# Editing a nanobody against a staphylococcal enterotoxin family protein

The target is an enterotoxin family protein from Staphylococcus: MTHDLLFHDMFLNDASKKDFKVEFENEALSNEFINKNIDIYAGSYSYECHGGETNKTQCSYGGVTLSDNNKYDDYKNIPCNLWIDGHQTEIELTAVKTKKKIVTIQELDVQLRNYLSEKYKLYEKGGDIVKGYVKYHNDDEKNVEYDFYNLNGEYGHEVLKMYADNKTINSDKLHLDIYLFKS

The starting nanobody, numbered sequentially along its chain, is: QVQLVESGGGLVQPGGSLRLSCAASGSTFDTFLNGWYRQAPGKQRELVAHILINGRIYYADSVKGRFTISRDNAKNTVYLQMNSLKPEDTAVYYCNERSSRRDEDDPGLIRIRFSWGQGTQVTVSS

All structures here are computed, and every change in binding is a prediction rather than a measurement.

Candidate 1. Should the binder take R to Y at position 98 and I to L at position 110, predicted recognition of the target will deteriorate sharply. In the starting design, our reference, these CDR3 residues do different jobs. R98 hydrogen bonds to the backbone of target H8 and D9, while I110 rests against target M10, L12 and F20 and pairs backbones with I40. The variant cannot be placed reliably on the target, and we cannot tell which edit is responsible.

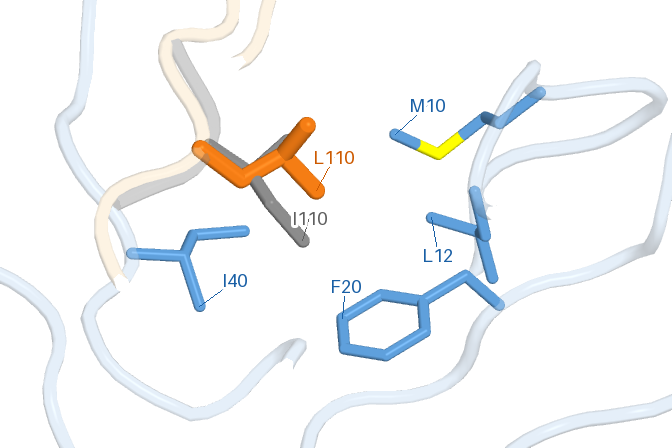
I to L at binder position 110 beside target M10, L12, F20 and I40, with the old side chain gray, the new one orange and target residues blue. The close-ups each come from a single predicted structure, whose polar contacts are dashed; some don't hold up in repeat predictions, and the text doesn't count them.

Candidate 2. The takeaway for G to L at position 108 with R to Y at position 113 is that predicted binding deteriorates. L108 leans on target Y41 and S44 but gives up the glycine's backbone hydrogen bonds to A42 and G43. Y113 still lies against target N37, without the arginine's salt bridge to D39 or its hydrogen bonds to S67 and the I38 backbone. Binder R111 picks up D39, though near the positive target K71, and binder I110 leaves F20. The lost polar contacts may outweigh the added packing.

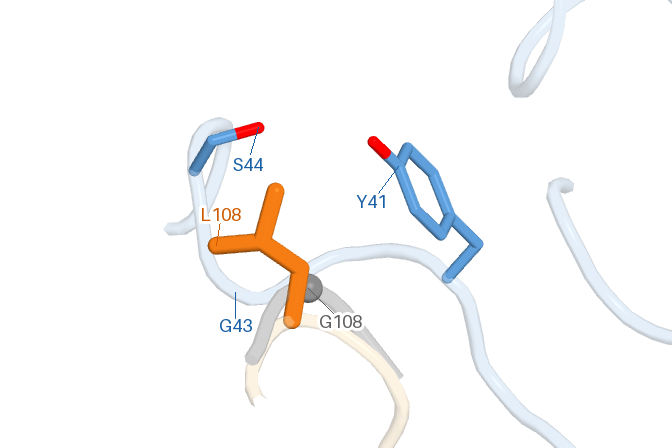
G to L at binder position 108, with target Y41, G43 and S44.

Candidate 3. Here the edit is I to F at position 112, and the result is predicted to be a far looser binder than the reference. I112 sits against target M10, I38 and I40 and pairs its backbone with I38, as neighboring β-strands do. With phenylalanine, no convincing complex emerges. I suspect this hydrophobic patch suits a compact, β-branched side chain and has no room for a ring.

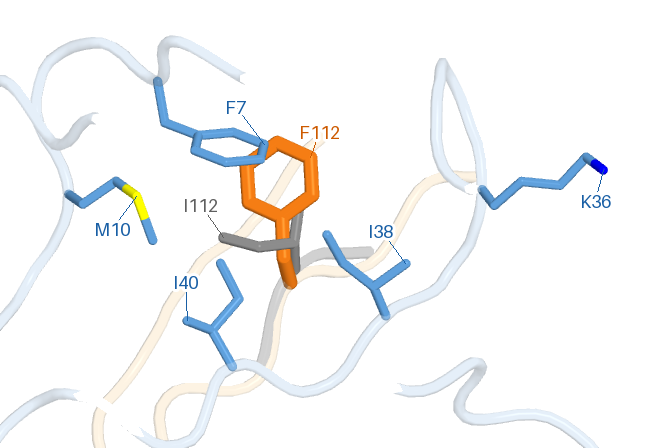
I to F at binder position 112, with target F7, M10, K36, I38 and I40.

Candidate 4. With N to S at position 54, the binder is predicted to outbind the reference. In CDR2, the asparagine only grazes target D9 and T54, and the serine only grazes D9, so the contacts offer no real explanation. This candidate becomes the reference.

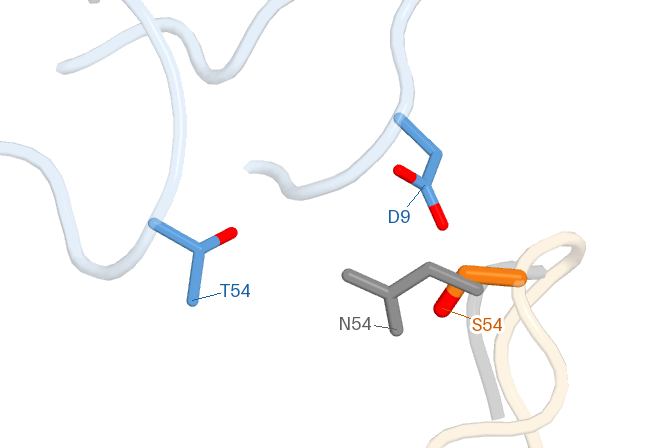
N to S at binder position 54, with target D9 and T54.

Candidate 5. One would expect the variant with R to T at position 56 to bind more weakly than the reference. This CDR2 arginine lies against target E53, whereas threonine makes no lasting contact. A short, neutral side chain probably loses both the reach and the positive charge that suit a glutamate. R56 stays.

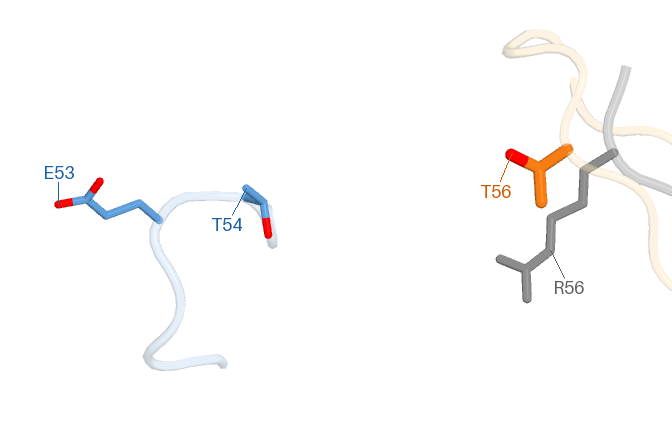
R to T at binder position 56, with target E53 and T54.

Candidate 6. Should we combine S to H at position 54 with R to W at position 113, predicted recognition will deteriorate. Histidine, like serine, only brushes target D9. Tryptophan repeats what tyrosine did at 113, keeping the contact with target N37 but dropping the polar links to I38, D39 and S67. That is the visible loss, although the histidine may contribute too.

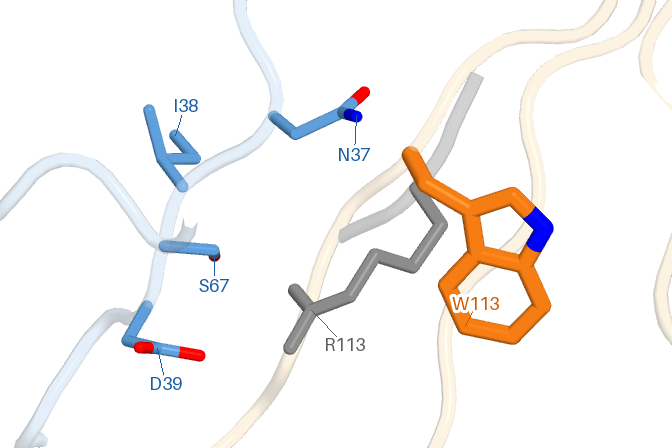
R to W at binder position 113, with target N37, I38, D39 and S67.

Candidate 7. For F to N at position 114, the takeaway is that predicted binding improves. The phenylalanine, late in CDR3, lies against target N35 and K36. Asparagine stops packing on K36 but keeps N35 and the hydrogen bond from its own backbone to N37. Farther away, binder F32 in CDR1 settles onto target F7, D9 and M10, while binder I53 loses its hydrogen bond to D9 and R98 loses those to H8 and D9. A smaller, polar residue plausibly suits this polar target loop and lets the binder reseat. This is the new reference.

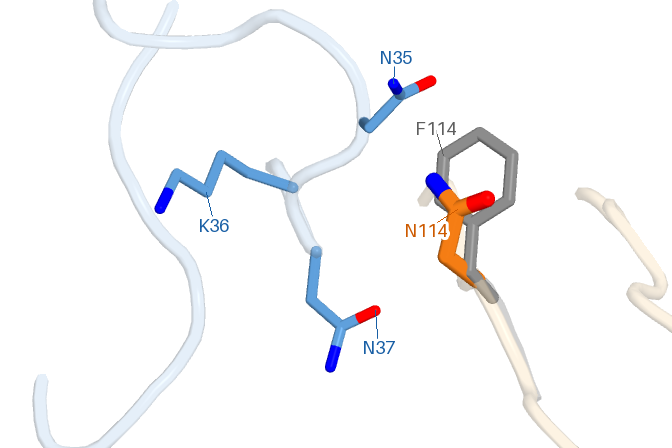
F to N at binder position 114, with target N35, K36 and N37.

Candidate 8. Next is S to E at position 54, which gives a binder predicted to be looser than the reference. In the current reference, S54 hydrogen bonds to target D9 through both backbone and hydroxyl. Glutamate loses those bonds and presses a negative charge against the aspartate, so repulsion is a likely cost. Binder F32 also leaves D9, although L109 gains contact with target Y41.

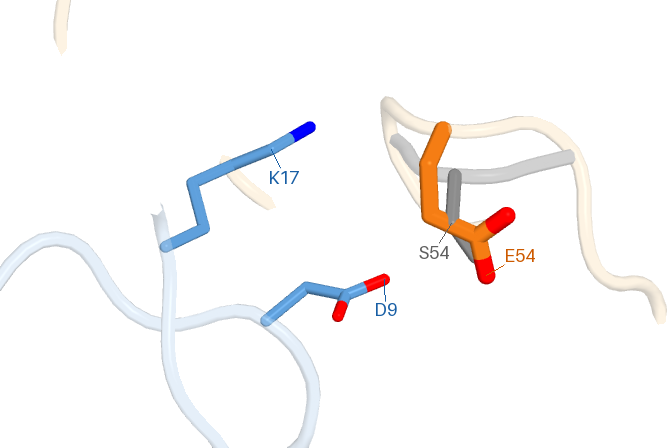
S to E at binder position 54, with target D9 and K17.

Candidate 9. With D to W at position 106, the binder appears in the prediction to roughly match the reference. The CDR3 aspartate sits near the like charge of target E107. Tryptophan removes that pairing, hydrogen bonds to E107 and spreads across target Y41, Y75, T98, K99 and K100, while the backbone of binder D105 bonds to Y75. The contacts look favorable and do not explain the flat result. The edit is not kept.

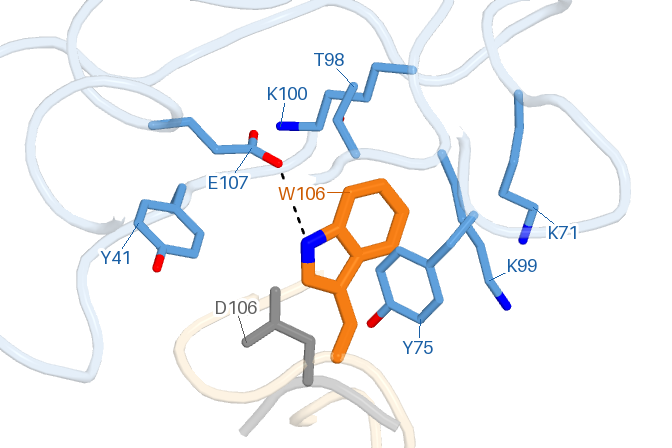
D to W at binder position 106, with target Y41, K71, Y75, T98, K99, K100 and E107.

Candidate 10. We would expect S to P at position 54 to make binding much weaker than in the reference. Proline has neither a backbone NH nor a hydroxyl, and the hydrogen bonds to target D9 vanish, leaving a glancing contact with K17. Binder I53 trades packing on K17 for a backbone hydrogen bond, F32 leaves D9, and S100 leaves target M10. The rigid ring probably disturbs how the surrounding loops sit.

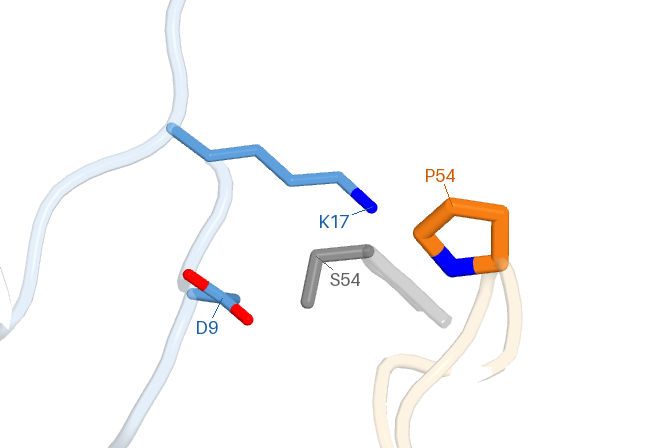
S to P at binder position 54, with target D9 and K17.

Candidate 11. Should S to H at position 54 be made alone, predicted recognition will fall steeply. Histidine packs against target D9 and still hydrogen bonds to it, but the bond from the binder backbone is gone. As with glutamate, binder F32 leaves D9 and L109 gains target Y41. Hydrogen bonding alone seems insufficient, and the small size of serine may be what lets the backbone approach.

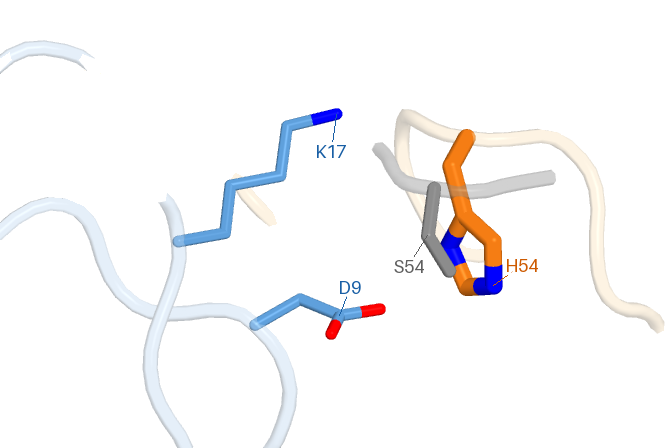
S to H at binder position 54, with target D9 and K17.

Candidate 12. The takeaway for I to R at position 110 is that predicted binding deteriorates severely. In the reference, I110 lies on target M10 and L12 and pairs backbones with I40, whereas the arginine variant yields no trustworthy arrangement. A long, charged side chain is presumably a poor match for this hydrophobic surface.

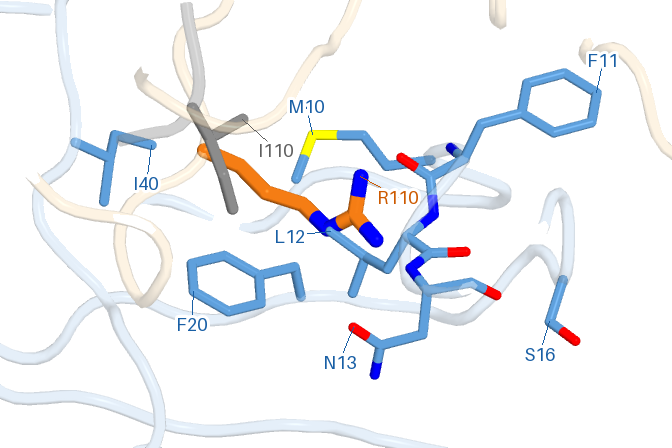
I to R at binder position 110, laid onto the reference's pose, with target M10, F11, L12, N13, S16, F20 and I40.

Candidate 13. This one pairs D to R at position 30 with R to E at position 111, and it is predicted to be a tighter binder than the reference. In CDR1, R30 keeps the aspartate's contact with target F11 and adds a hydrogen bond to the D14 backbone. Position 111 lies between opposite target charges, so the edit swaps partners: arginine bridges to D39 near the like charge of K71, and glutamate bridges to K71 near the like charge of D39. Binder D106 and L109 engage target Y41, and R113 gains a hydrogen bond to the I38 backbone, while G108 releases A42 and G43. Either edit could account for the gain, and both enter the reference.

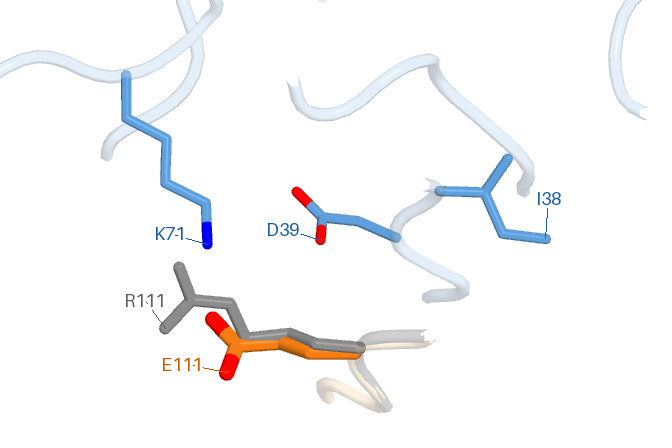
R to E at binder position 111, with target I38, D39 and K71.

Candidate 14. With I to L at position 53 and S to Q at position 54, the binder is predicted to underperform the reference badly. Leucine keeps target K17 but shifts from D9 to F11. Glutamine packs on D9 and K17 and retains the backbone hydrogen bond to D9, but loses the side-chain one. Binder R30 also lets go of target D14. This fits a preference for serine at 54, though the leucine may share the blame.

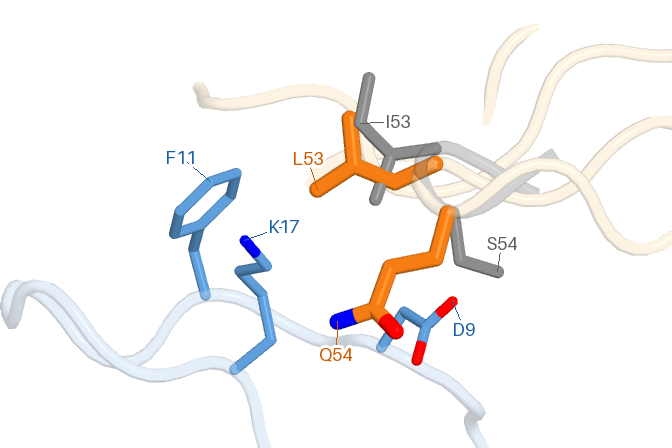
I to L at binder position 53 and S to Q at position 54, with target D9, F11 and K17.

Candidate 15. One would expect R to G at position 113 to bind far more weakly than the reference. Despite its proximity to target K71, the arginine packs on N37, bridges to D39 and hydrogen bonds to S67 and the I38 backbone. Glycine holds none of these, and the binder shifts on the target, with R30 losing D14 and both F32 and I53 losing D9. R113 therefore seems to anchor the whole pose.

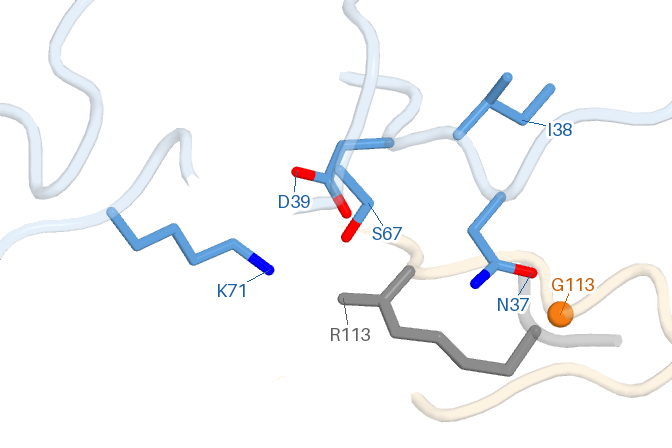
R to G at binder position 113, with target N37, I38, D39, S67 and K71.

The best design is candidate 13, carrying D to R at position 30, N to S at position 54, R to E at position 111 and F to N at position 114. Its interface is confidently modelled, and it is predicted to bind far better than the start.

Its sequence is: QVQLVESGGGLVQPGGSLRLSCAASGSTFRTFLNGWYRQAPGKQRELVAHILISGRIYYADSVKGRFTISRDNAKNTVYLQMNSLKPEDTAVYYCNERSSRRDEDDPGLIEIRNSWGQGTQVTVSS

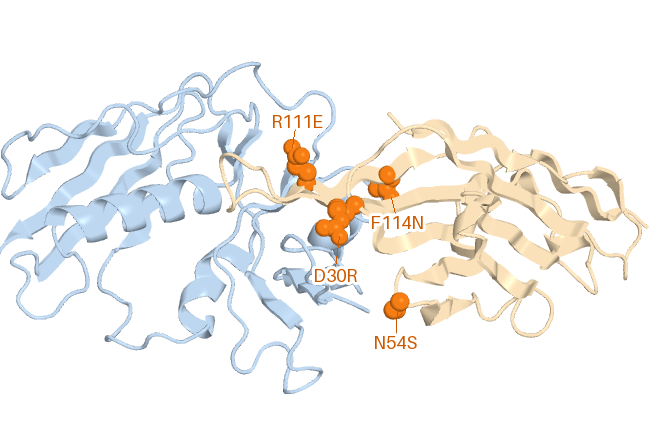
The final complex, with the target pale blue, the binder pale orange and side chains that differ from the start as orange spheres.

The predictions favor a CDR3 that pairs its backbone with target I38 and I40, with isoleucines at 110 and 112 covering the hydrophobic patch around M10, F20, I38 and I40. Between them, arginine at 113 serves D39 and S67 on the polar side, and at 114 asparagine is preferred to phenylalanine beside N35, K36 and N37. Around target D9, they favor a small hydrogen-bonding serine at 54, with binder F32 packed on the same loop. Arginine is preferred to threonine at 56, and R30 and E111 are supported as a pair.

They disfavor charge at 110, an aromatic ring at 112, removal of the arginine side chain at 113, and a bulky, acidic or proline residue at 54. Tryptophan at 106 is tolerated, but its extra packing brings no clear predicted gain.